Engineer: What surface does this minibinder cover on its target, phospholipase D from a Neorhizobium species?

Analyst: A patch of helices and adjoining loops, with exposed hydrophobic side chains bordered by polar and charged ones. The structures and binding effects here are presumably reasonable computed guesses, but none is a measurement.

Engineer: The target sequence is MMGMRAALTFLILSAIPAFADQADVTVCFTPAQQCEPKIVEAIDGAHDTIKVQAYGFTSQPIIHALQRAAQRGVEVLAILDKTNEKRYSGATLLEAYGIPVWIDYEPAIAHNKVIIVDGHLTIGGSFNYSANAEKRNAENVTFTESKPIAARFIENWKSRLTASREFEPPASQ

The starting binder is LTPEDVAEFERAFAEHIRQKALYRASAGSSGEEHARTEAAFAVATDEYVRVVFELIRKANEENQ

Co-folded model of the target and the binder:
């Protein structure tokens, strides 16, 4: 005599949606908010690594902060736009301090303004590293605290490195 | 920039390069000799950097 009902248990697999990377972000605006000192403070706080991508790169306070970091034993590496390949430039200053510099020739313009500190802090925005950005221009600077975001910026920094040439001061070429 | 500015840059650059070479060559020497060449290299580097910043500053003033 028939009468077994098989209970079918369905396991529902729900797809967990991917979340965006989380970050603490602070912002600074020129000319009023003294953003160059805040960038310098972030560099002075570095303990391990600093990776730079820059277009305008003439700021004495920022370049001196990078030198101080290198003196502490922080690994400081910079990729600059080809407009820095001059006899006297920010590239020249970094090279004089023994900081490795590459020139990104491949794009029409290497237009990033990025400093990545210790693999967790990403400094970005519109601020060319220059006195004009601090004193004369209207700029924004973002300070993004996030290891996942810093890792993405480091990946991009490495991709530009592979297409770049090591800087040598023109008077030696 | 003036011819005098260029001459100052060339002298500071040449001295920076010369002192770098002397410091690197002293790596196998006594600790005292290596420290002396390091100090001389640091002095030459500071002067070279001072000159480069001055040229950048002058270029910015000329564009204003």
């Amino acid at each position: 005599m028939m009468g077994m009902r098989a209970a079918l248990t369905f396991l529902i697999l729900s797809a967990i949606p991917a979340f965006a990377d989380q970050a603490d972000v602070t912002v600074c605006f020129t000319p009023a908010q003294q953003c160059e000192p805040k960038i310098v403070e972030a560099i002075d706080g570095a303990h391990d690594t600093i990776k730079v991508q820059a277009y305008g790169f003439t700021s004495q306070p920022i370049i001196h902060a990078l030198q101080r970091a290198a003196q502490r034993g922080v690994e400081v590496l910079a990729i600059l736009d080809k407009t820095n390949e001059k006899r006297y430039s920010g590239a020249t200053l970094l090279e004089a301090y023994g900081i490795p510099v590459w020139i990104d020739y491949e794009p029409a313009i290497a237009h990033n303004k990025v400093i990545i500190v210790d693999g967790h802090l990403t400094i970005g925005g519109s601020f060319n590293y220059s006195a004009n950005a601090e004193k004369r221009n209207a700029e924004n600077v973002t300070f993004t605290e996030s290891k996942p975001i810093a890792a993405r910026f480091i990946e991009n920094w490495k991709s530009r490195l592979t297409a770049s040439r090591e800087f040598e001061p023109p008077a030696s070429q | 920039l003036t011819p005098e500015d260029v001459a100052e840059f060339e002298r500071a650059f040449a001295e920076h390069i010369r002192q770098k070479a002397l410091y690197r060559a002293s790596a196998g020497s006594s600790g005292e000799e290596h420290a002396r060449t390091e100090a001389a290299f640091a002095v030459a580097t500071d002067e070279y950097v001072r000159v480069v910043f001055e040229l950048i500053r002058k270029a910015n003033e000329e564009n204003q």

Each variant modifies the incumbent, the best binder so far. Binder Phe53, in the second helix, rests against the target's Gln60, Ile63, His64 and Leu93. If we make F53N, do we lose affinity?

Analyst: Yes, predicted affinity falls sharply, and no reliable bound arrangement emerges. Small, polar asparagine probably cannot fill the space the ring covers.

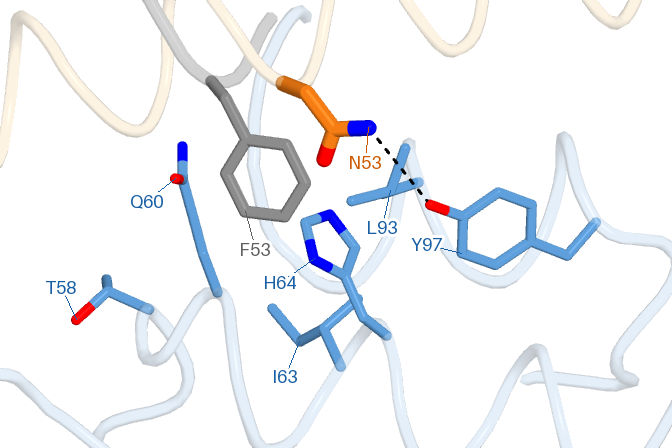
F53N near target Gln60, Ile63, His64 and Leu93, with the old side chain gray, the new one orange and target residues blue. Only one of the repeated predictions is pictured each time, with dashes for its possible hydrogen bonds; only those that persist from model to model count as bonds in the text.

Engineer: In the binder's first helix, Phe9 lies against target Arg87, and Phe13 grazes target Pro169. What is your verdict on F9V with F13I?

Analyst: A major hindrance, by prediction, leaving the binder's placement uncertain. Losing the ring against Arg87 may matter, but the two effects cannot be separated.

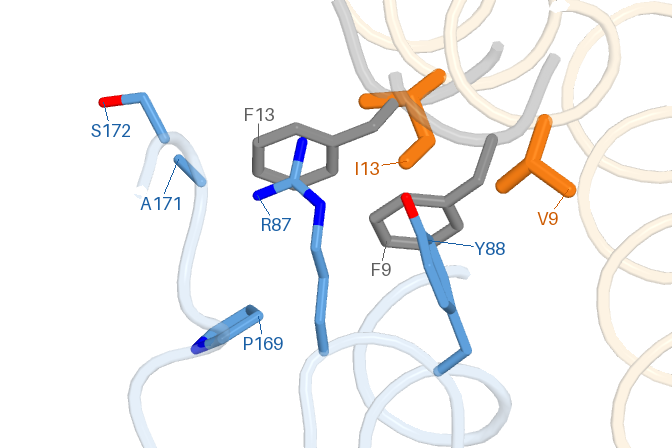
F9V and F13I near target Arg87, Tyr88 and Pro169.

Engineer: Binder Tyr48 sits against target Thr92 and Ala96. Does Y48H leave binding intact?

Analyst: No, it impairs predicted binding, with no dependable placement. The smaller, more polar histidine probably covers this helical surface less well.

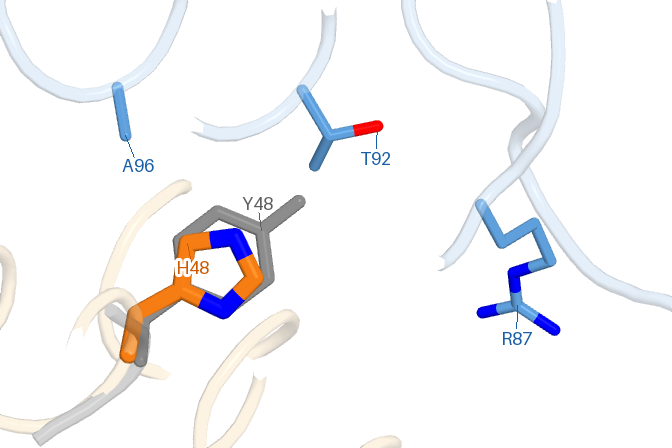
Y48H beside target Thr92 and Ala96.

Engineer: Back at binder Phe53, against target Gln60, Ile63, His64 and Leu93, does F53L make a better or a worse binder?

Analyst: A far worse one in the prediction, again without a trustworthy arrangement. Leucine is hydrophobic too, so the ring's size and shape seem to matter.

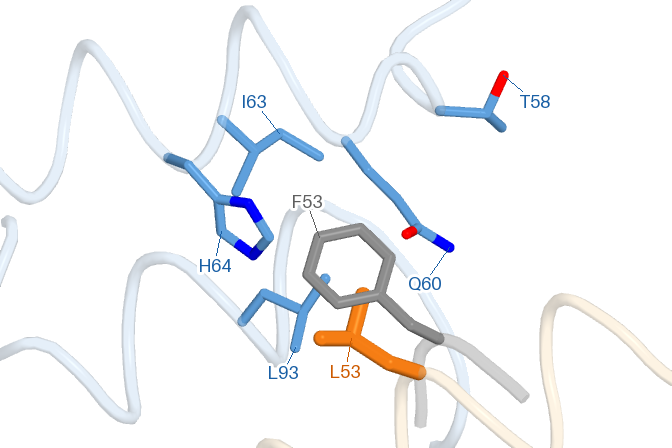
F53L facing target Gln60, Ile63, His64 and Leu93.

Engineer: Leu1, at the binder's tip, touches target Tyr88. How does L1V affect recognition?

Analyst: Predicted recognition improves, and this variant becomes the incumbent. Valine only brushes Tyr88, so the contacts do not explain the gain.

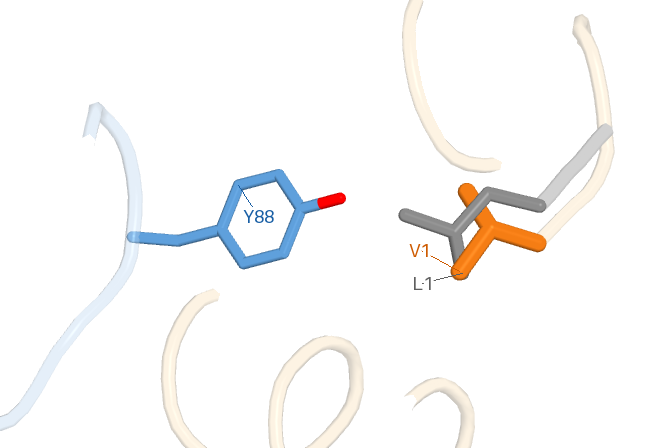
L1V near target Tyr88.

Engineer: Binder Ile56 nestles against target Thr58, Tyr88 and Ser89. Does I56E cost affinity?

Analyst: Yes, expected affinity drops steeply, and the docking becomes uncertain. Burying a carboxylate probably costs favorable interactions with water that these neighbors cannot replace.

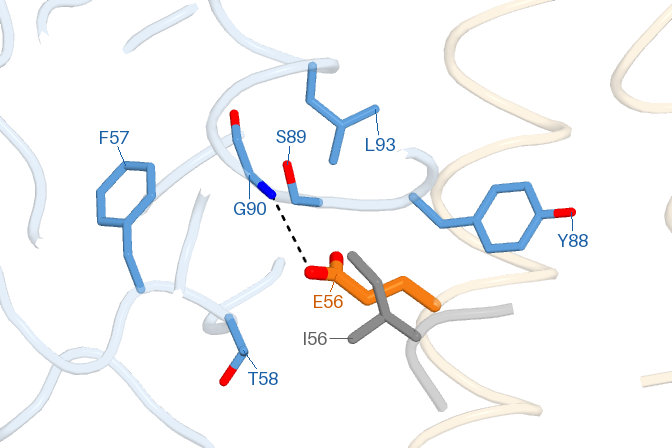
I56E among target Thr58, Tyr88 and Ser89.

Engineer: Binder Ala59, further along the second helix, has no steady target contact. Is A59E a help, a hindrance or neither?

Analyst: A predicted help, so it joins L1V in the incumbent. The glutamate forms a salt bridge with target Lys86 and lies against Tyr88. Its length probably reaches partners that alanine cannot.

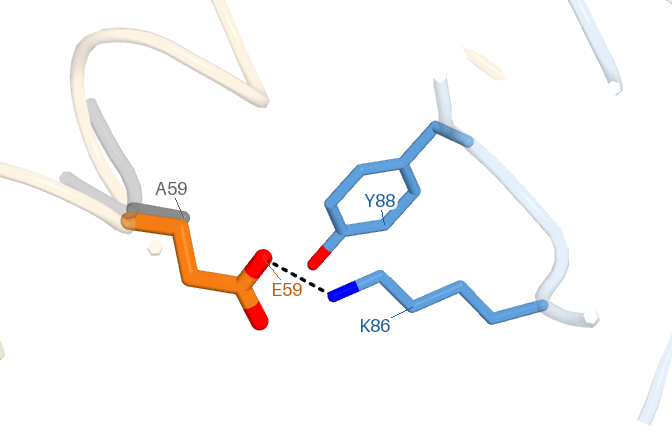
A59E beside target Lys86 and Tyr88.

Engineer: Binder Thr45 touches target Ala96 and Tyr97. Does binding survive T45Q?

Analyst: Modelled binding is impaired. Glutamine keeps the Tyr97 contact and hydrogen-bonds to Ala96's backbone, but binder Glu10 loses its hydrogen bond to target Ser172, and binder Tyr48 loses contact with target Thr92. The longer side chain may shift the binder.

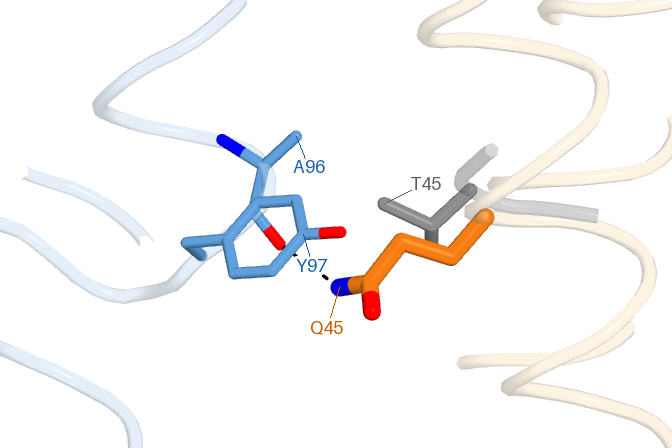
T45Q beside target Ala96 and Tyr97.

Engineer: Binder Ala40, in the second helix, makes no lasting target contact. Is the binder better or worse with A40E?

Analyst: Neither; it is predicted to stay comparable, and the incumbent stands. Glutamate finds no partner on the target either.

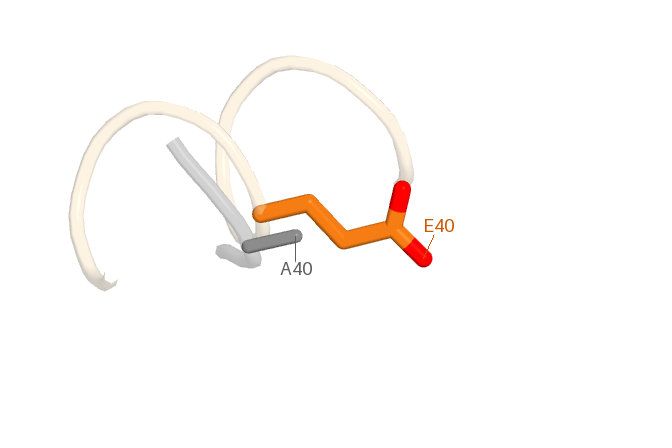
A40E, with no target residue close enough to draw.

Engineer: Binder Glu10 has a salt bridge to target Arg87 and a hydrogen bond to Ser172. What does E10D do to recognition?

Analyst: Computed recognition looks essentially the same, so Glu10 stays. Aspartate keeps the salt bridge and merely touches Ser172, while binder Tyr48 loses its Thr92 contact. The charge may matter more than the length.

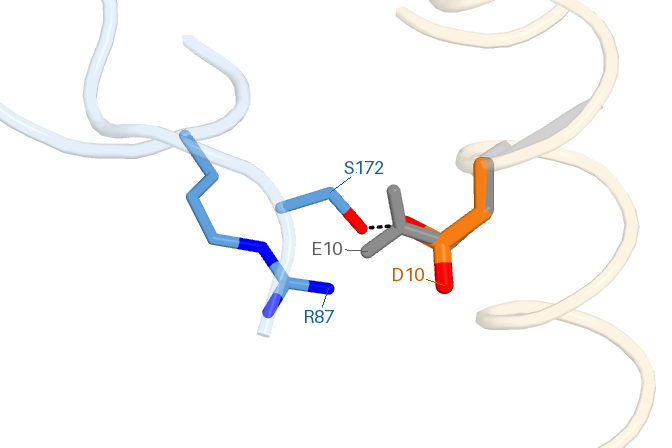
E10D near target Arg87 and Ser172.

Engineer: Binder Val51, in the second helix, has no steady hold on the target. Do we lose affinity with V51I?

Analyst: No, predicted affinity is kept, though the substitution is not carried forward. Isoleucine likewise makes no lasting contact, which probably explains the indifference.

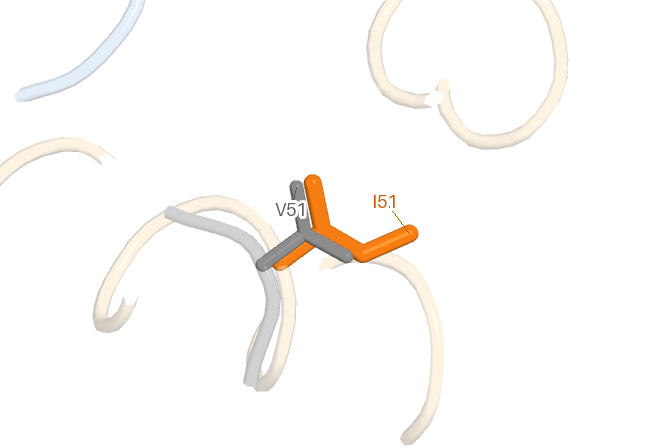
V51I, with no target residue within drawing range.

Engineer: Binder Leu55 leans on target Tyr88. What is the verdict on L55W?

Analyst: A severe hindrance in the prediction. Tryptophan still meets Tyr88, and binder Phe13 and Tyr48 gain contacts with target Arg87. However, binder Glu10, Thr45 and Tyr48 lose their links to target Ser172, Tyr97 and Thr92, respectively. The bulky ring probably displaces the binder.

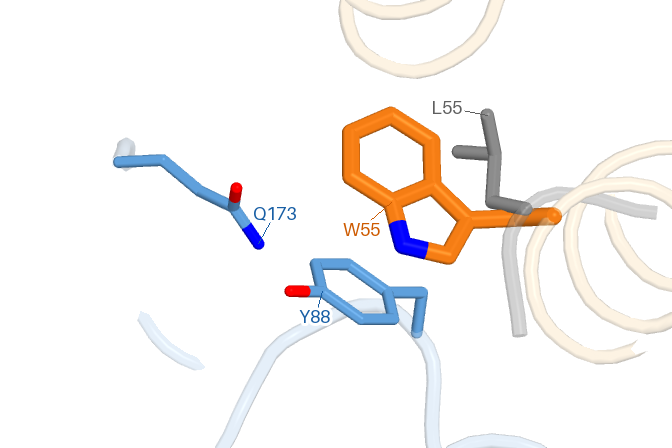
L55W near target Tyr88 and Gln173.

Engineer: Does F53I leave binding intact, given binder Phe53's contacts with target Gln60, Ile63, His64 and Leu93?

Analyst: No, it badly impairs predicted binding. Isoleucine retains only Leu93. Binder Ile56 trades target Thr58 for Leu93, and binder Phe13 picks up target Ala171. Like asparagine and leucine, isoleucine seems too small to span the site.

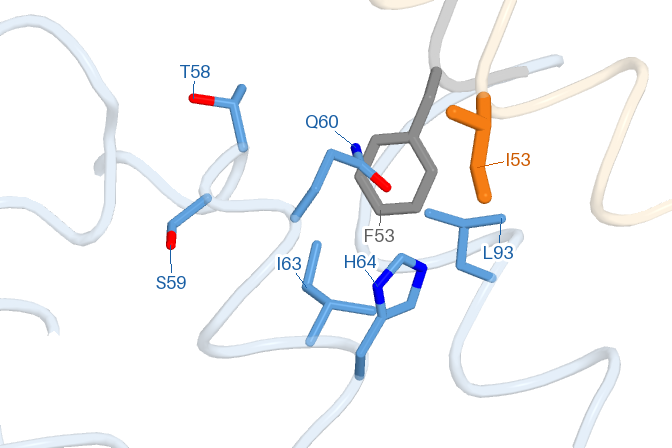
F53I facing target Gln60, Ile63, His64 and Leu93.

Engineer: Binder Val49 fits against target Leu93 and Tyr97. Does V49F give a better or a worse binder?

Analyst: A much worse one is expected, with no convincing bound arrangement. The site probably lacks room for a ring.

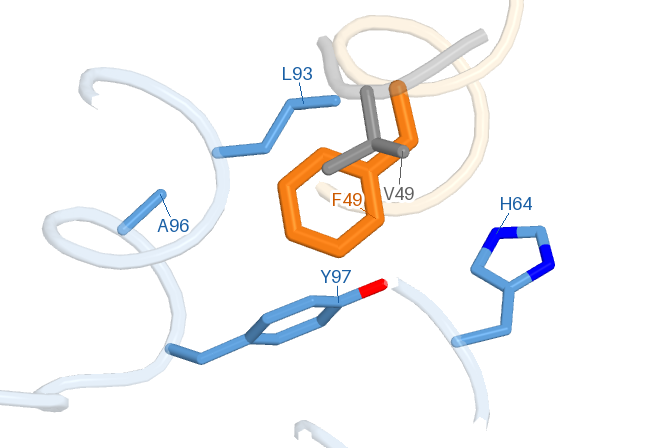
V49F beside target Leu93 and Tyr97.

Engineer: In the binder's first helix, Pro3 has no steady target contact, and Phe13 skims target Pro169. How do P3E and F13D together affect recognition?

Analyst: Predicted recognition improves greatly, and both enter the incumbent. Asp13 hydrogen-bonds to target Ser172, while Glu3 stays unengaged. Binder Tyr48 gains a hydrogen bond to target Thr92, as do binder Asn60 and Gln64 to target Asn132. Aspartate may suit this polar edge, and Glu3 may affect the helix's start, but neither can be credited alone.

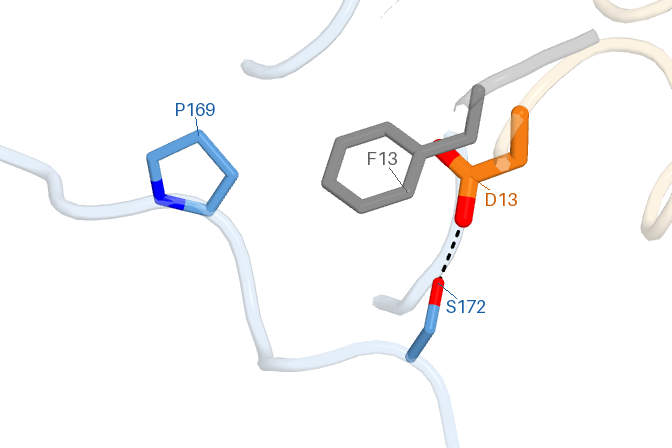
F13D near target Pro169 and Ser172.

Engineer: In this incumbent, binder Phe53 still meets target Gln60, Ile63, His64 and Leu93. If we make F53L now, do we lose affinity?

Analyst: Yes, modelled affinity falls heavily. Leucine reaches Gln60 and Leu93 but misses Ile63 and His64, and binder Asn60 loses its bond to target Asn132. Gains elsewhere apparently cannot replace the ring.

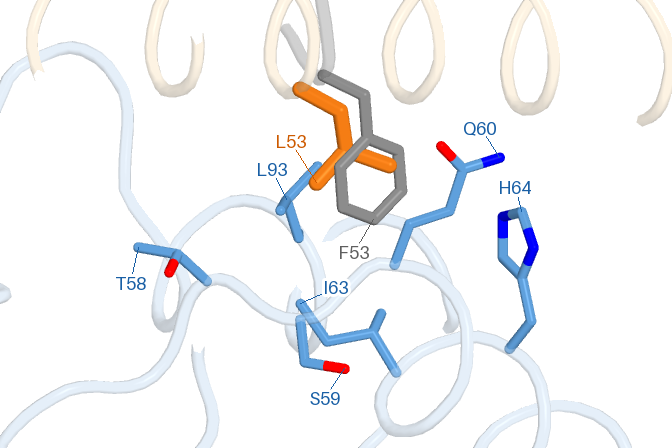
F53L among target Gln60, Ile63, His64 and Leu93.

Engineer: Binder Ala42, in the second helix, has no persistent target contact. Does A42V help or hinder?

Analyst: Neither, really, in the prediction, so the incumbent stays. Valine also makes no steady contact. Binder Gln64 loses its hydrogen bond to target Asn132, apparently at little cost.

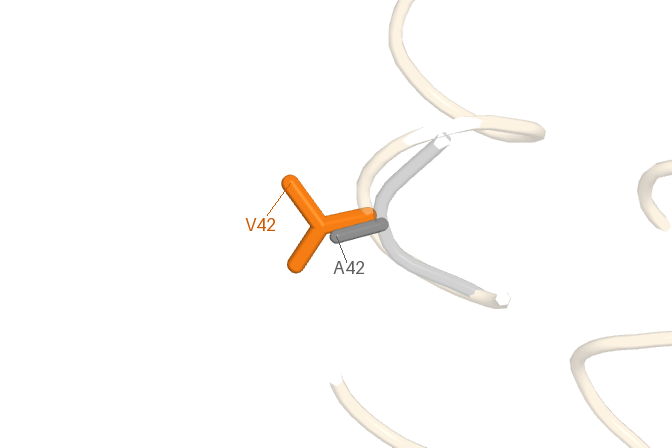
A42V, with no target residue near enough to show.

Engineer: Which design comes out best?

Analyst: The one carrying L1V, P3E, F13D and A59E, predicted to bind far better than the start, with a confidently modelled interface. Its sequence is VTEEDVAEFERADAEHIRQKALYRASAGSSGEEHARTEAAFAVATDEYVRVVFELIRKENEENQ

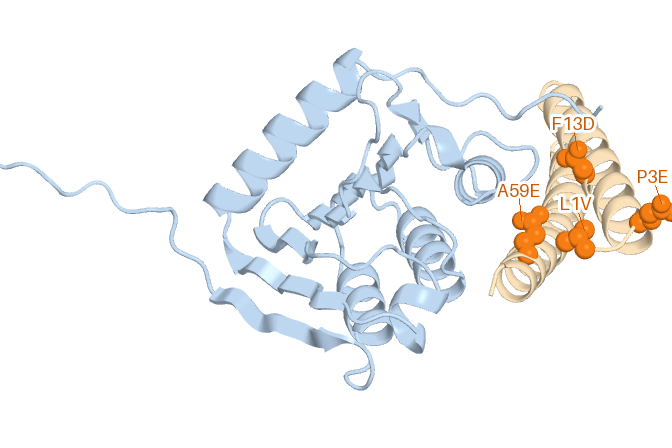
The final complex, with the target pale blue, the binder pale orange and the side chains that differ from the start as orange spheres.

Engineer: So what does this target want from a binder?

Analyst: The predictions favor a closely fitted, largely hydrophobic second helix. They favor Phe53's broad ring across target Gln60, Ile63, His64 and Leu93, Tyr48 over target Thr92 and Ala96, and compact Thr45 and Val49 by target Tyr97. Aliphatic Val52, Leu55 and Ile56 cover the area around target Tyr88 and Leu93, though Val52 is never varied.

Around that core, they favor polar partners: an acid at binder position 10 for target Arg87, and Glu59, which in the final model hydrogen-bonds to target Tyr88 rather than pairing with Lys86. Asp13 by target Ser172 is supported only together with Glu3. Binder Phe9 on target Arg87, Lys20 with target Glu95, and Asn60 and Gln64 with target Asn132 also line the rim, but are not tested individually.

The predictions disfavor smaller side chains at binder positions 48 and 53, bulkier ones at 45, 49 and 55, and an acid at 56. The substitutions at 40, 42 and 51, which lack steady target contacts, make little predicted difference.